Biochemist: The target is a HEPN domain-containing protein, with this sequence: MKDLPESSGAYPGSESTAEEILDLAVAYAEAANALFDGARSAGPLSYAPARLCAIHATELFLNAFLRSKGESPERIRGRLHSLADDDFCQALRLKKRTAKHLFDMTARREYLISRYAPDLTSQHTELTRLRATLNEIHSKVLSMLR

The starting minibinder is: HNANGEPYTKFEFLYASNAKFNQYLDDILDQLSSEEIDKYEKLMKEFSEMLEKRLSKLPSDDVPAGITPEKILEEFKEFLKAN

Here is the predicted structure of the unmutated complex.
Amino acid sequence: MKDLPESSGAYPGSESTAEEILDLAVAYAEAANALFDGARSAGPLSYAPARLCAIHATELFLNAFLRSKGESPERIRGRLHSLADDDFCQALRLKKRTAKHLFDMTARREYLISRYAPDLTSQHTELTRLRATLNEIHSKVLSMLR
Amino acid sequence: HNANGEPYTKFEFLYASNAKFNQYLDDILDQLSSEEIDKYEKLMKEFSEMLEKRLSKLPSDDVPAGITPEKILEEFKEFLKAN
Repeated sequence: MKDLPESSGAYPGSESTAEEILDLAVAYAEAANALFDGARSAGPLSYAPARLCAIHATELFLNAFLRSKGESPERIRGRLHSLADDDFCQALRLKKRTAKHLFDMTARREYLISRYAPDLTSQHTELTRLRATLNEIHSKVLSMLR
Repeated sequence: HNANGEPYTKFEFLYASNAKFNQYLDDILDQLSSEEIDKYEKLMKEFSEMLEKRLSKLPSDDVPAGITPEKILEEFKEFLKAN
């Protein structure tokens, strides 16, 4: 088994295949869409769990793509939750709006804000934009890798 | 009314309307430049803020049945033409 020098590779999921990561991405995307559909309308925080799941699913789709192209788990973890990857956008032929949105979310550090800073909800991207981005990526990654 | 046959709340109405705006923009912006896309995204944000302000003036959290996301989408299209 891997030790601390190799323990960067001993983290949970460090040996996951692209297909295993893709299966997890799909699970989170389905959860996100269920939460978008079922969220209560009391205010913007009622969609906060959907946002968390959608951002996480988007990252997992990117990670599955990178693993499928041979990127190591260590290099993927070294991206620090960045969604900004030109090869990903080009390979999937993502719409320009979607590519810009991925770079915007990365620049805003939306993955951190959505988890830890509810007082900064005005800095989040618009919810239906996020859902549209997730759904395009979900469809195109599945088409590419399956 | 929403998918459950209940009146939209203000937040649900804004969400449903924004979803239609995004779908429409995705349909028309496919070949435009980054600068043009930025313009339309700013216009959508501006219109969504005006819609939110309009909804805030309603006397209850329930949106009257005569106001529909479909009608708001047509207003959005006219707003884009005017700008």

Structural biologist: Every structure and every mutation's effect here is inferred from computational predictions rather than measured.

Biochemist: What does Y15F do, in the binder's first helix?

Structural biologist: It ranks about level with the starting sequence, which remains the parent. Phenylalanine keeps the ring's contacts with target F36, Y47, L127 and T128 but loses the hydrogen bond to R131, suggesting that the hydroxyl is dispensable here.

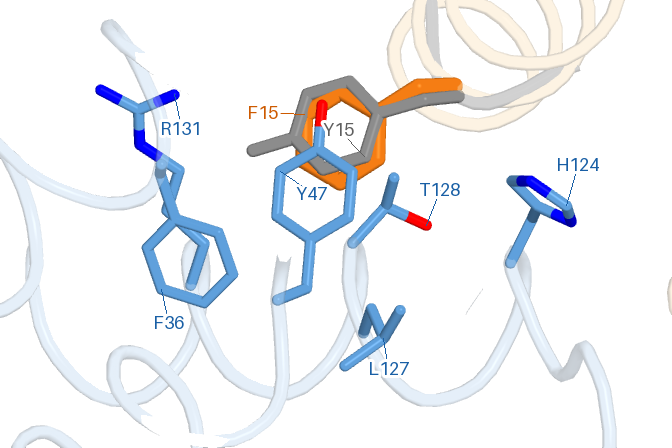
Y15F, with the old side chain gray, the new one orange, and target residues including F36, Y47 and R131 blue. In every panel, a dashed line is a polar contact in that particular model; the text counts only contacts that most of the models share.

Biochemist: And Y15L + A19L + E41Q?

Structural biologist: That candidate ranks lower. The binder shifts, and L15 lacks tyrosine's contacts with target F36 and R131, while L19 only grazes target T128. In the second helix, Q41 replaces a salt bridge to target R97 with a hydrogen bond. Any of these could contribute.

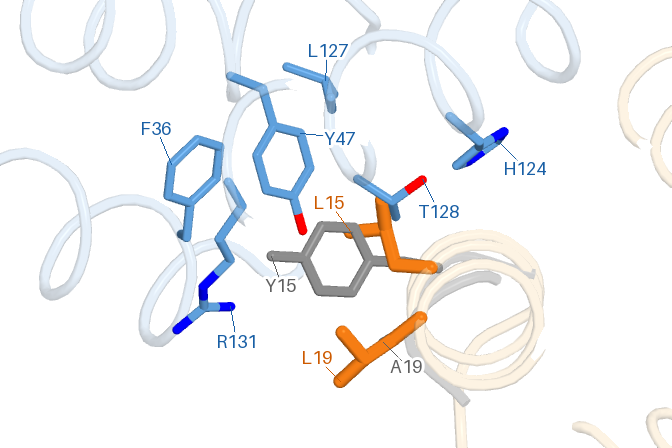
Y15L and A19L beside target F36, Y47, T128 and R131.

Biochemist: What about N22D, in the first helix?

Structural biologist: Predicted affinity increases, and N22D enters the parent sequence. Asparagine hydrogen-bonds to target R97, E126 and T128, whereas aspartate forms salt bridges with both R97 and R129. A negative charge on a similarly sized side chain appears to suit this pair of arginines.

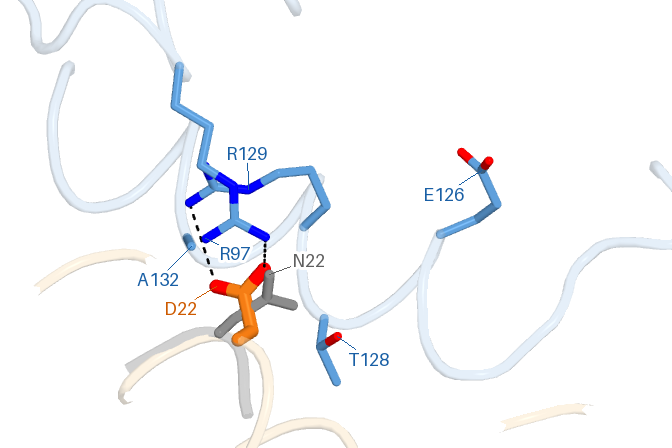
N22D with target R97, T128 and R129.

Biochemist: How does F11G + E12H + D30Y fare on that parent?

Structural biologist: It gives a predicted loss. Glycine removes the ring lying against target R40, Y47, H124 and L127, and H12 offers little contact in return. Y30 gives up aspartate's contact with target K95 and its hydrogen bond to the K96 backbone, so both ends of the helix lose support.

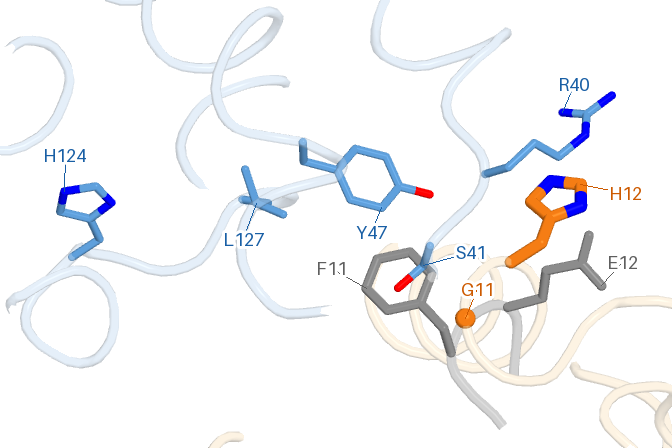
F11G and E12H near target R40, Y47 and H124.

Biochemist: And E12Q + D38E + E41D?

Structural biologist: The ranking is essentially unchanged, so the parent stays. Q12 rests against target R40, and D41 preserves the salt bridge to target R97. E38 loses the bridge to target K100, which may therefore be a minor contact.

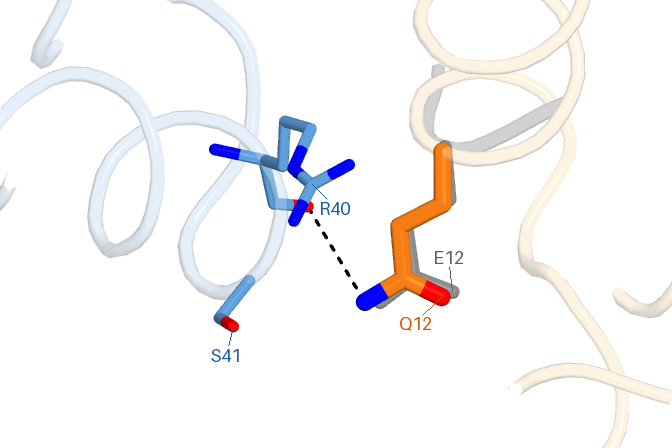
E12Q beside target R40 and S41.

Biochemist: What happens with F11D alone?

Structural biologist: The modelled interface deteriorates. Aspartate touches only target S41, where phenylalanine reaches R40, Y47, H124 and L127. Losing that broad aromatic surface without a compensating bond is the likely cost.

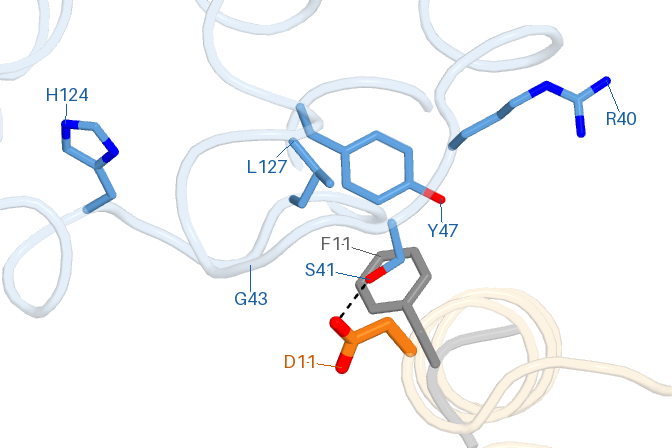
F11D with target S41, Y47, H124 and L127.

Biochemist: And D22W?

Structural biologist: Predicted affinity decreases sharply. Tryptophan hydrogen-bonds to the backbone of target T125 but cannot form the salt bridges to R97 and R129. Binder D26 and E41 also lose bridges to these arginines, so the bulky ring seems to disturb the surrounding charge network.

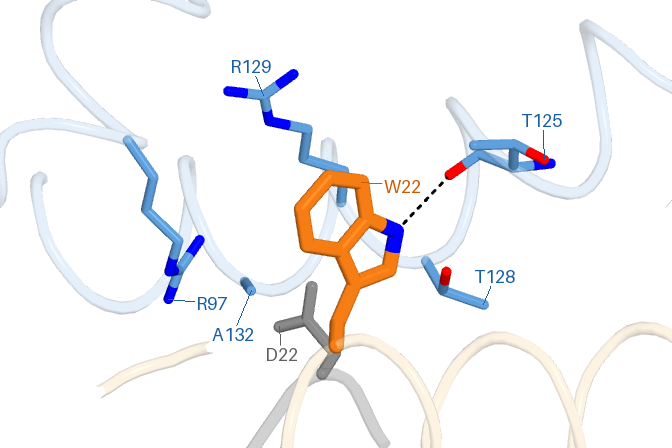
D22W among target R97, T125 and R129.

Biochemist: What about F11Y + N18T + D22E?

Structural biologist: It ranks alongside the parent and is not kept. E22 retains both arginine salt bridges, suggesting that a longer acid can fit. Y11 lies against target G43, P44 and Y47, while T18 meets target H124, T125 and T128.

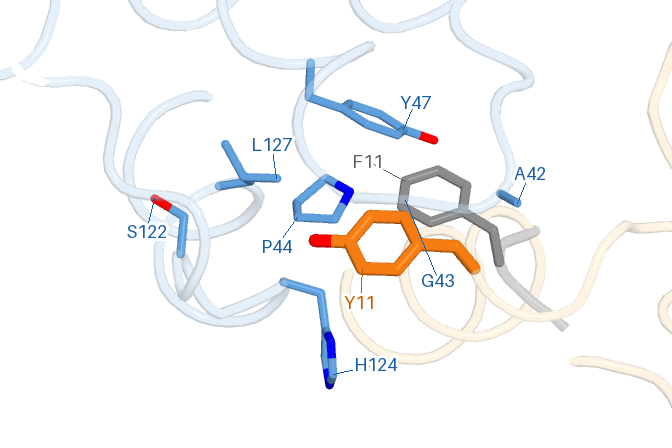
F11Y near target G43, P44 and Y47.

Biochemist: What does L29D do, near the end of the first helix?

Structural biologist: The modelled interface improves, and L29D joins the parent sequence. Leucine simply leans on target R97; aspartate contacts K95 and K96 and hydrogen-bonds to the backbone of K96 and R97. Backbone NH groups in positively charged surroundings plausibly make a good site for a carboxylate.

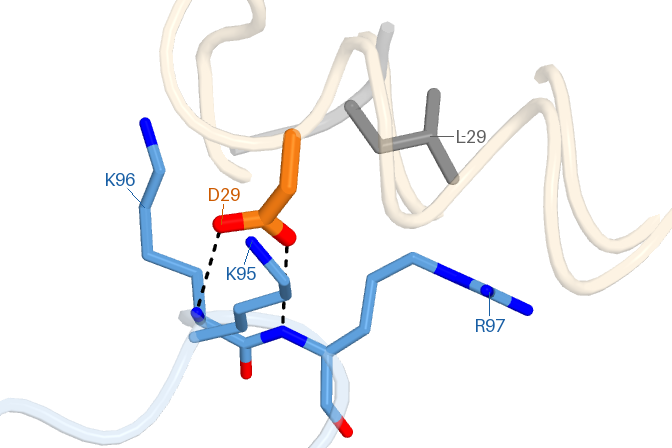
L29D beside target K95, K96 and R97.

Biochemist: And E12W?

Structural biologist: Predicted affinity holds steady, and the parent is retained. A salt bridge to target R40 becomes a contact between that arginine and the ring. Either the two are comparable or this position contributes little.

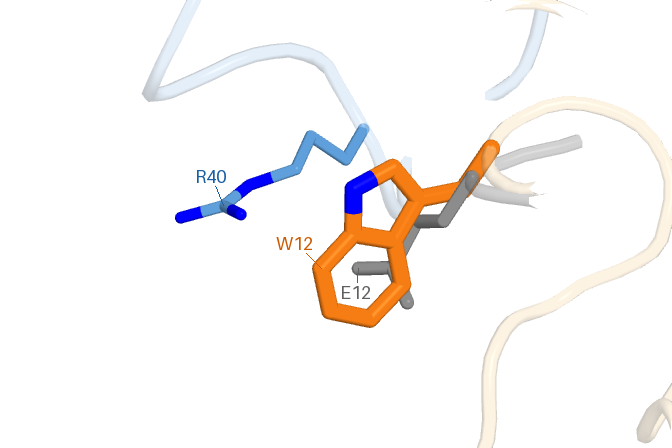
E12W with target R40.

Biochemist: How about E12G + L25R + K45T?

Structural biologist: That is a large predicted loss. The binder cannot be placed reliably, so there are no new contacts to interpret. In the parent, L25 touches target R97, which might repel an arginine. Glycine removes the bridge to target R40 and may loosen the helix, while binder K45 makes little contact to begin with.

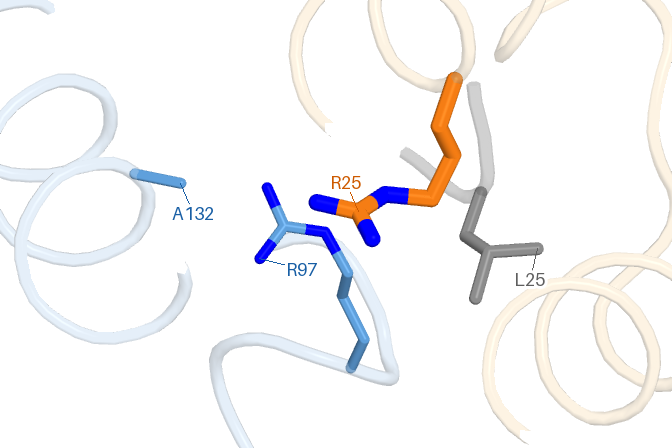
L25R with target R97 and A132.

Biochemist: And F11D + K20Q + I72S?

Structural biologist: This candidate ranks higher, and all three mutations pass into the parent sequence. Like phenylalanine, D11 touches target S41 and Y47, but it adds hydrogen bonds to Y47 and H124. Binder positions 20 and 72, in the first and third helices, make no consistent target contact before or after. F11D alone ranks lower on the earlier parent, so these bonds may depend on its companions or on L29D. No single mutation can take the credit.

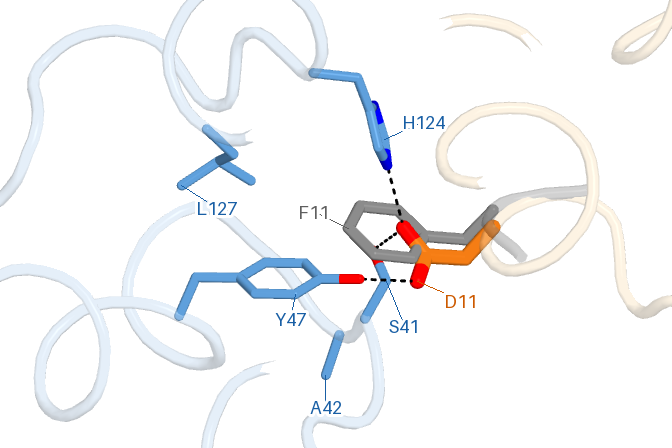
F11D beside target S41, Y47 and H124.

Biochemist: What does L25D do?

Structural biologist: It ranks far lower. Both side chains touch target R97, so the local contact does not explain the drop. Elsewhere, binder D11 loses packing against target Y47, and binder D26 loses a backbone hydrogen bond to target K95. Another acid among the binder's D22, D26 and D29 may crowd too much charge together.

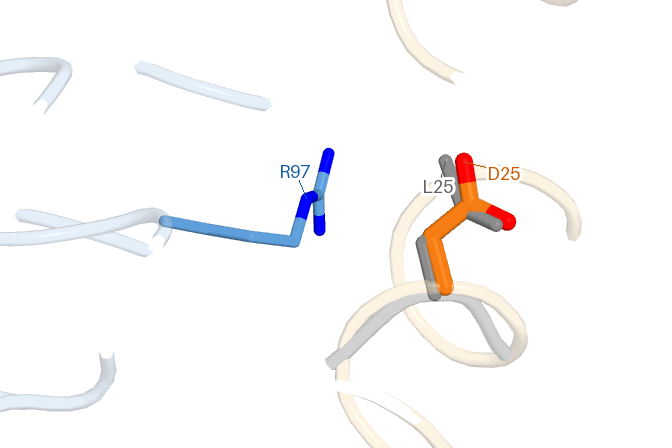
L25D next to target R97.

Biochemist: And D11L + Y15F + L32E?

Structural biologist: Predicted affinity decreases. L11 and F15 cannot make the hydrogen bonds to target Y47, H124 and R131, though E32, in the binder's loop, keeps its backbone bond to target K96. The earlier neutral result for Y15F points tentatively toward position 11, but the parent differs.

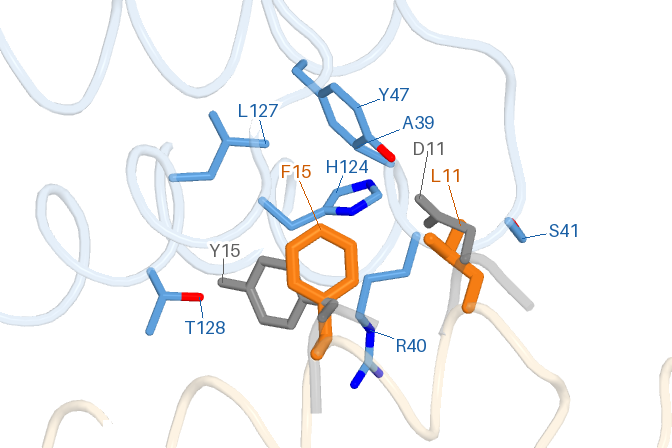
Y15F and D11L near target R40, S41, Y47 and H124.

Biochemist: What about D22S + I37K + E41D?

Structural biologist: The modelled interface deteriorates severely, with no dependable binding arrangement. Serine removes the charge paired with target R97 and R129, and lysine puts a positive charge where I37 meets target K96 and R97. D41 shortens the acid that reaches target R97 and K100. Their effects cannot be separated.

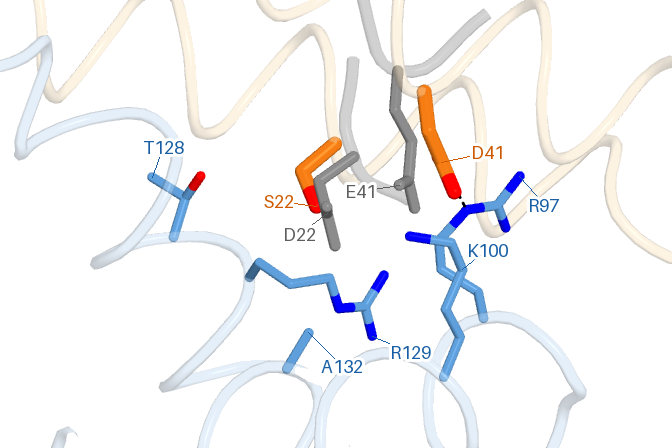
D22S and E41D with target R97, K100 and R129.

Biochemist: And N18S, midway along the first helix?

Structural biologist: There is no appreciable change in rank, so N18 stays. Serine keeps the contact with target H124 and adds T125 and T128. Touching more residues does not necessarily bring a predicted gain.

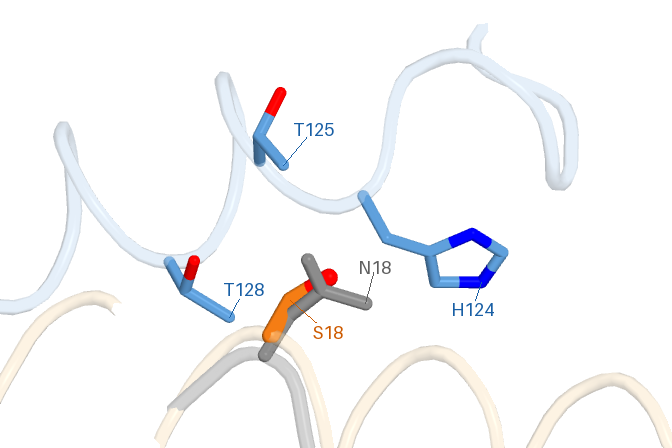
N18S beside target H124, T125 and T128.

Biochemist: How does Y15T + D30N + I37T fare?

Structural biologist: It brings a large predicted loss. T15 only brushes target H124, giving up tyrosine's contacts with F36, Y47, T128 and R131. T37 loses most of isoleucine's contact with target K96 and R97, while binder position 30 remains marginal. The two threonines probably leave too little packing.

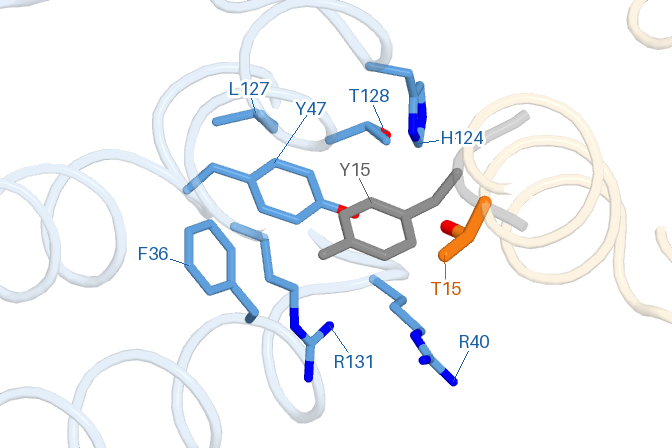
Y15T among target F36, Y47, H124 and R131.

Biochemist: And N18W?

Structural biologist: The candidate ranks lower. Tryptophan extends from target H124 to T121 and T125, but binder D11 loses its contacts with target S41 and Y47, including the Y47 hydrogen bond. Accommodating the ring may pull that part of the helix away.

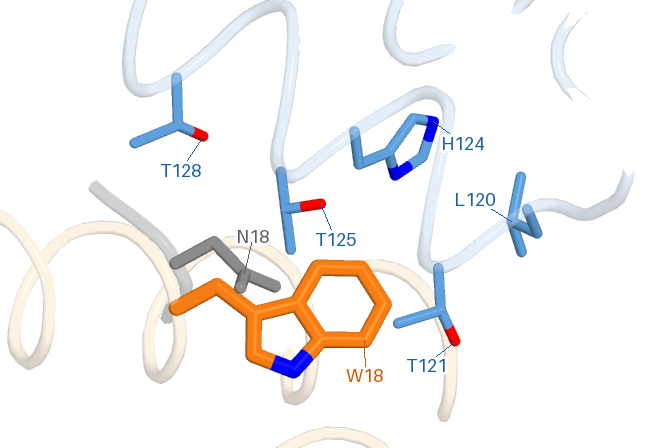
N18W near target T121, H124 and T125.

Biochemist: What about D22S + L25Y + D29S?

Structural biologist: Predicted affinity decreases steeply, and the binder's placement becomes uncertain. The serines remove the carboxylates that engage the target's arginine pair and K96–R97 backbone, while tyrosine adds bulk near target R97. Lost charge pairing is a plausible cause, though none of the mutations is isolated here.

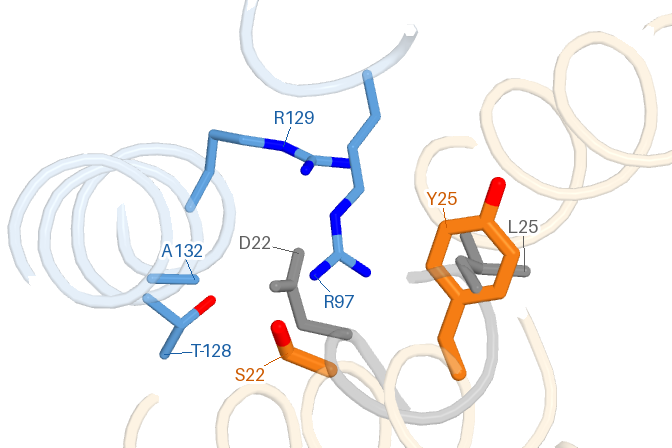
D22S and L25Y with target R97, T128 and R129.

Biochemist: Which sequence is best overall?

Structural biologist: The one carrying F11D + K20Q + N22D + L29D + I72S. It ranks far higher than the start and has a confidently predicted interface: HNANGEPYTKDEFLYASNAQFDQYLDDIDDQLSSEEIDKYEKLMKEFSEMLEKRLSKLPSDDVPAGITPEKSLEEFKEFLKAN

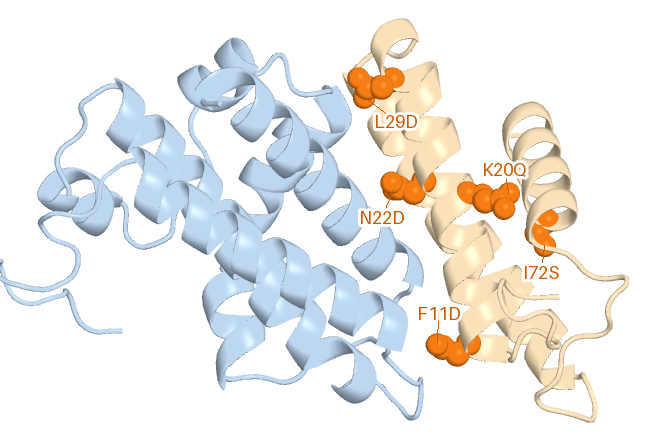
The final complex, with the target pale blue, the binder pale orange, and side chains that differ from the start as orange spheres.

Biochemist: So what does this target want from a binder?

Structural biologist: The predictions favor precisely placed acids facing its basic patch. Binder D22 and D26 pair with target R97 and R129, and binder D29 hydrogen-bonds to the target's K96–R97 backbone. From the second helix, E41 reaches target R97 and joins binder D38 at target K100. The single-mutation evidence is clearest for positions 22 and 29.

They also favor an aromatic ring at binder position 15, against target F36 and Y47, and leucine at 25 beside target R97. Isoleucine at 37 probably helps too. Position 11 depends on context, taking either an aromatic ring or an aspartate able to hydrogen-bond to target Y47 and H124. Position 12 tolerates some variety, and 18 suits a small polar residue.

The predictions disfavor tryptophan at 18 or 22, aspartate at 25, and combinations that strip away the ring at 15, remove the central acids or bring positive charge up against target R97.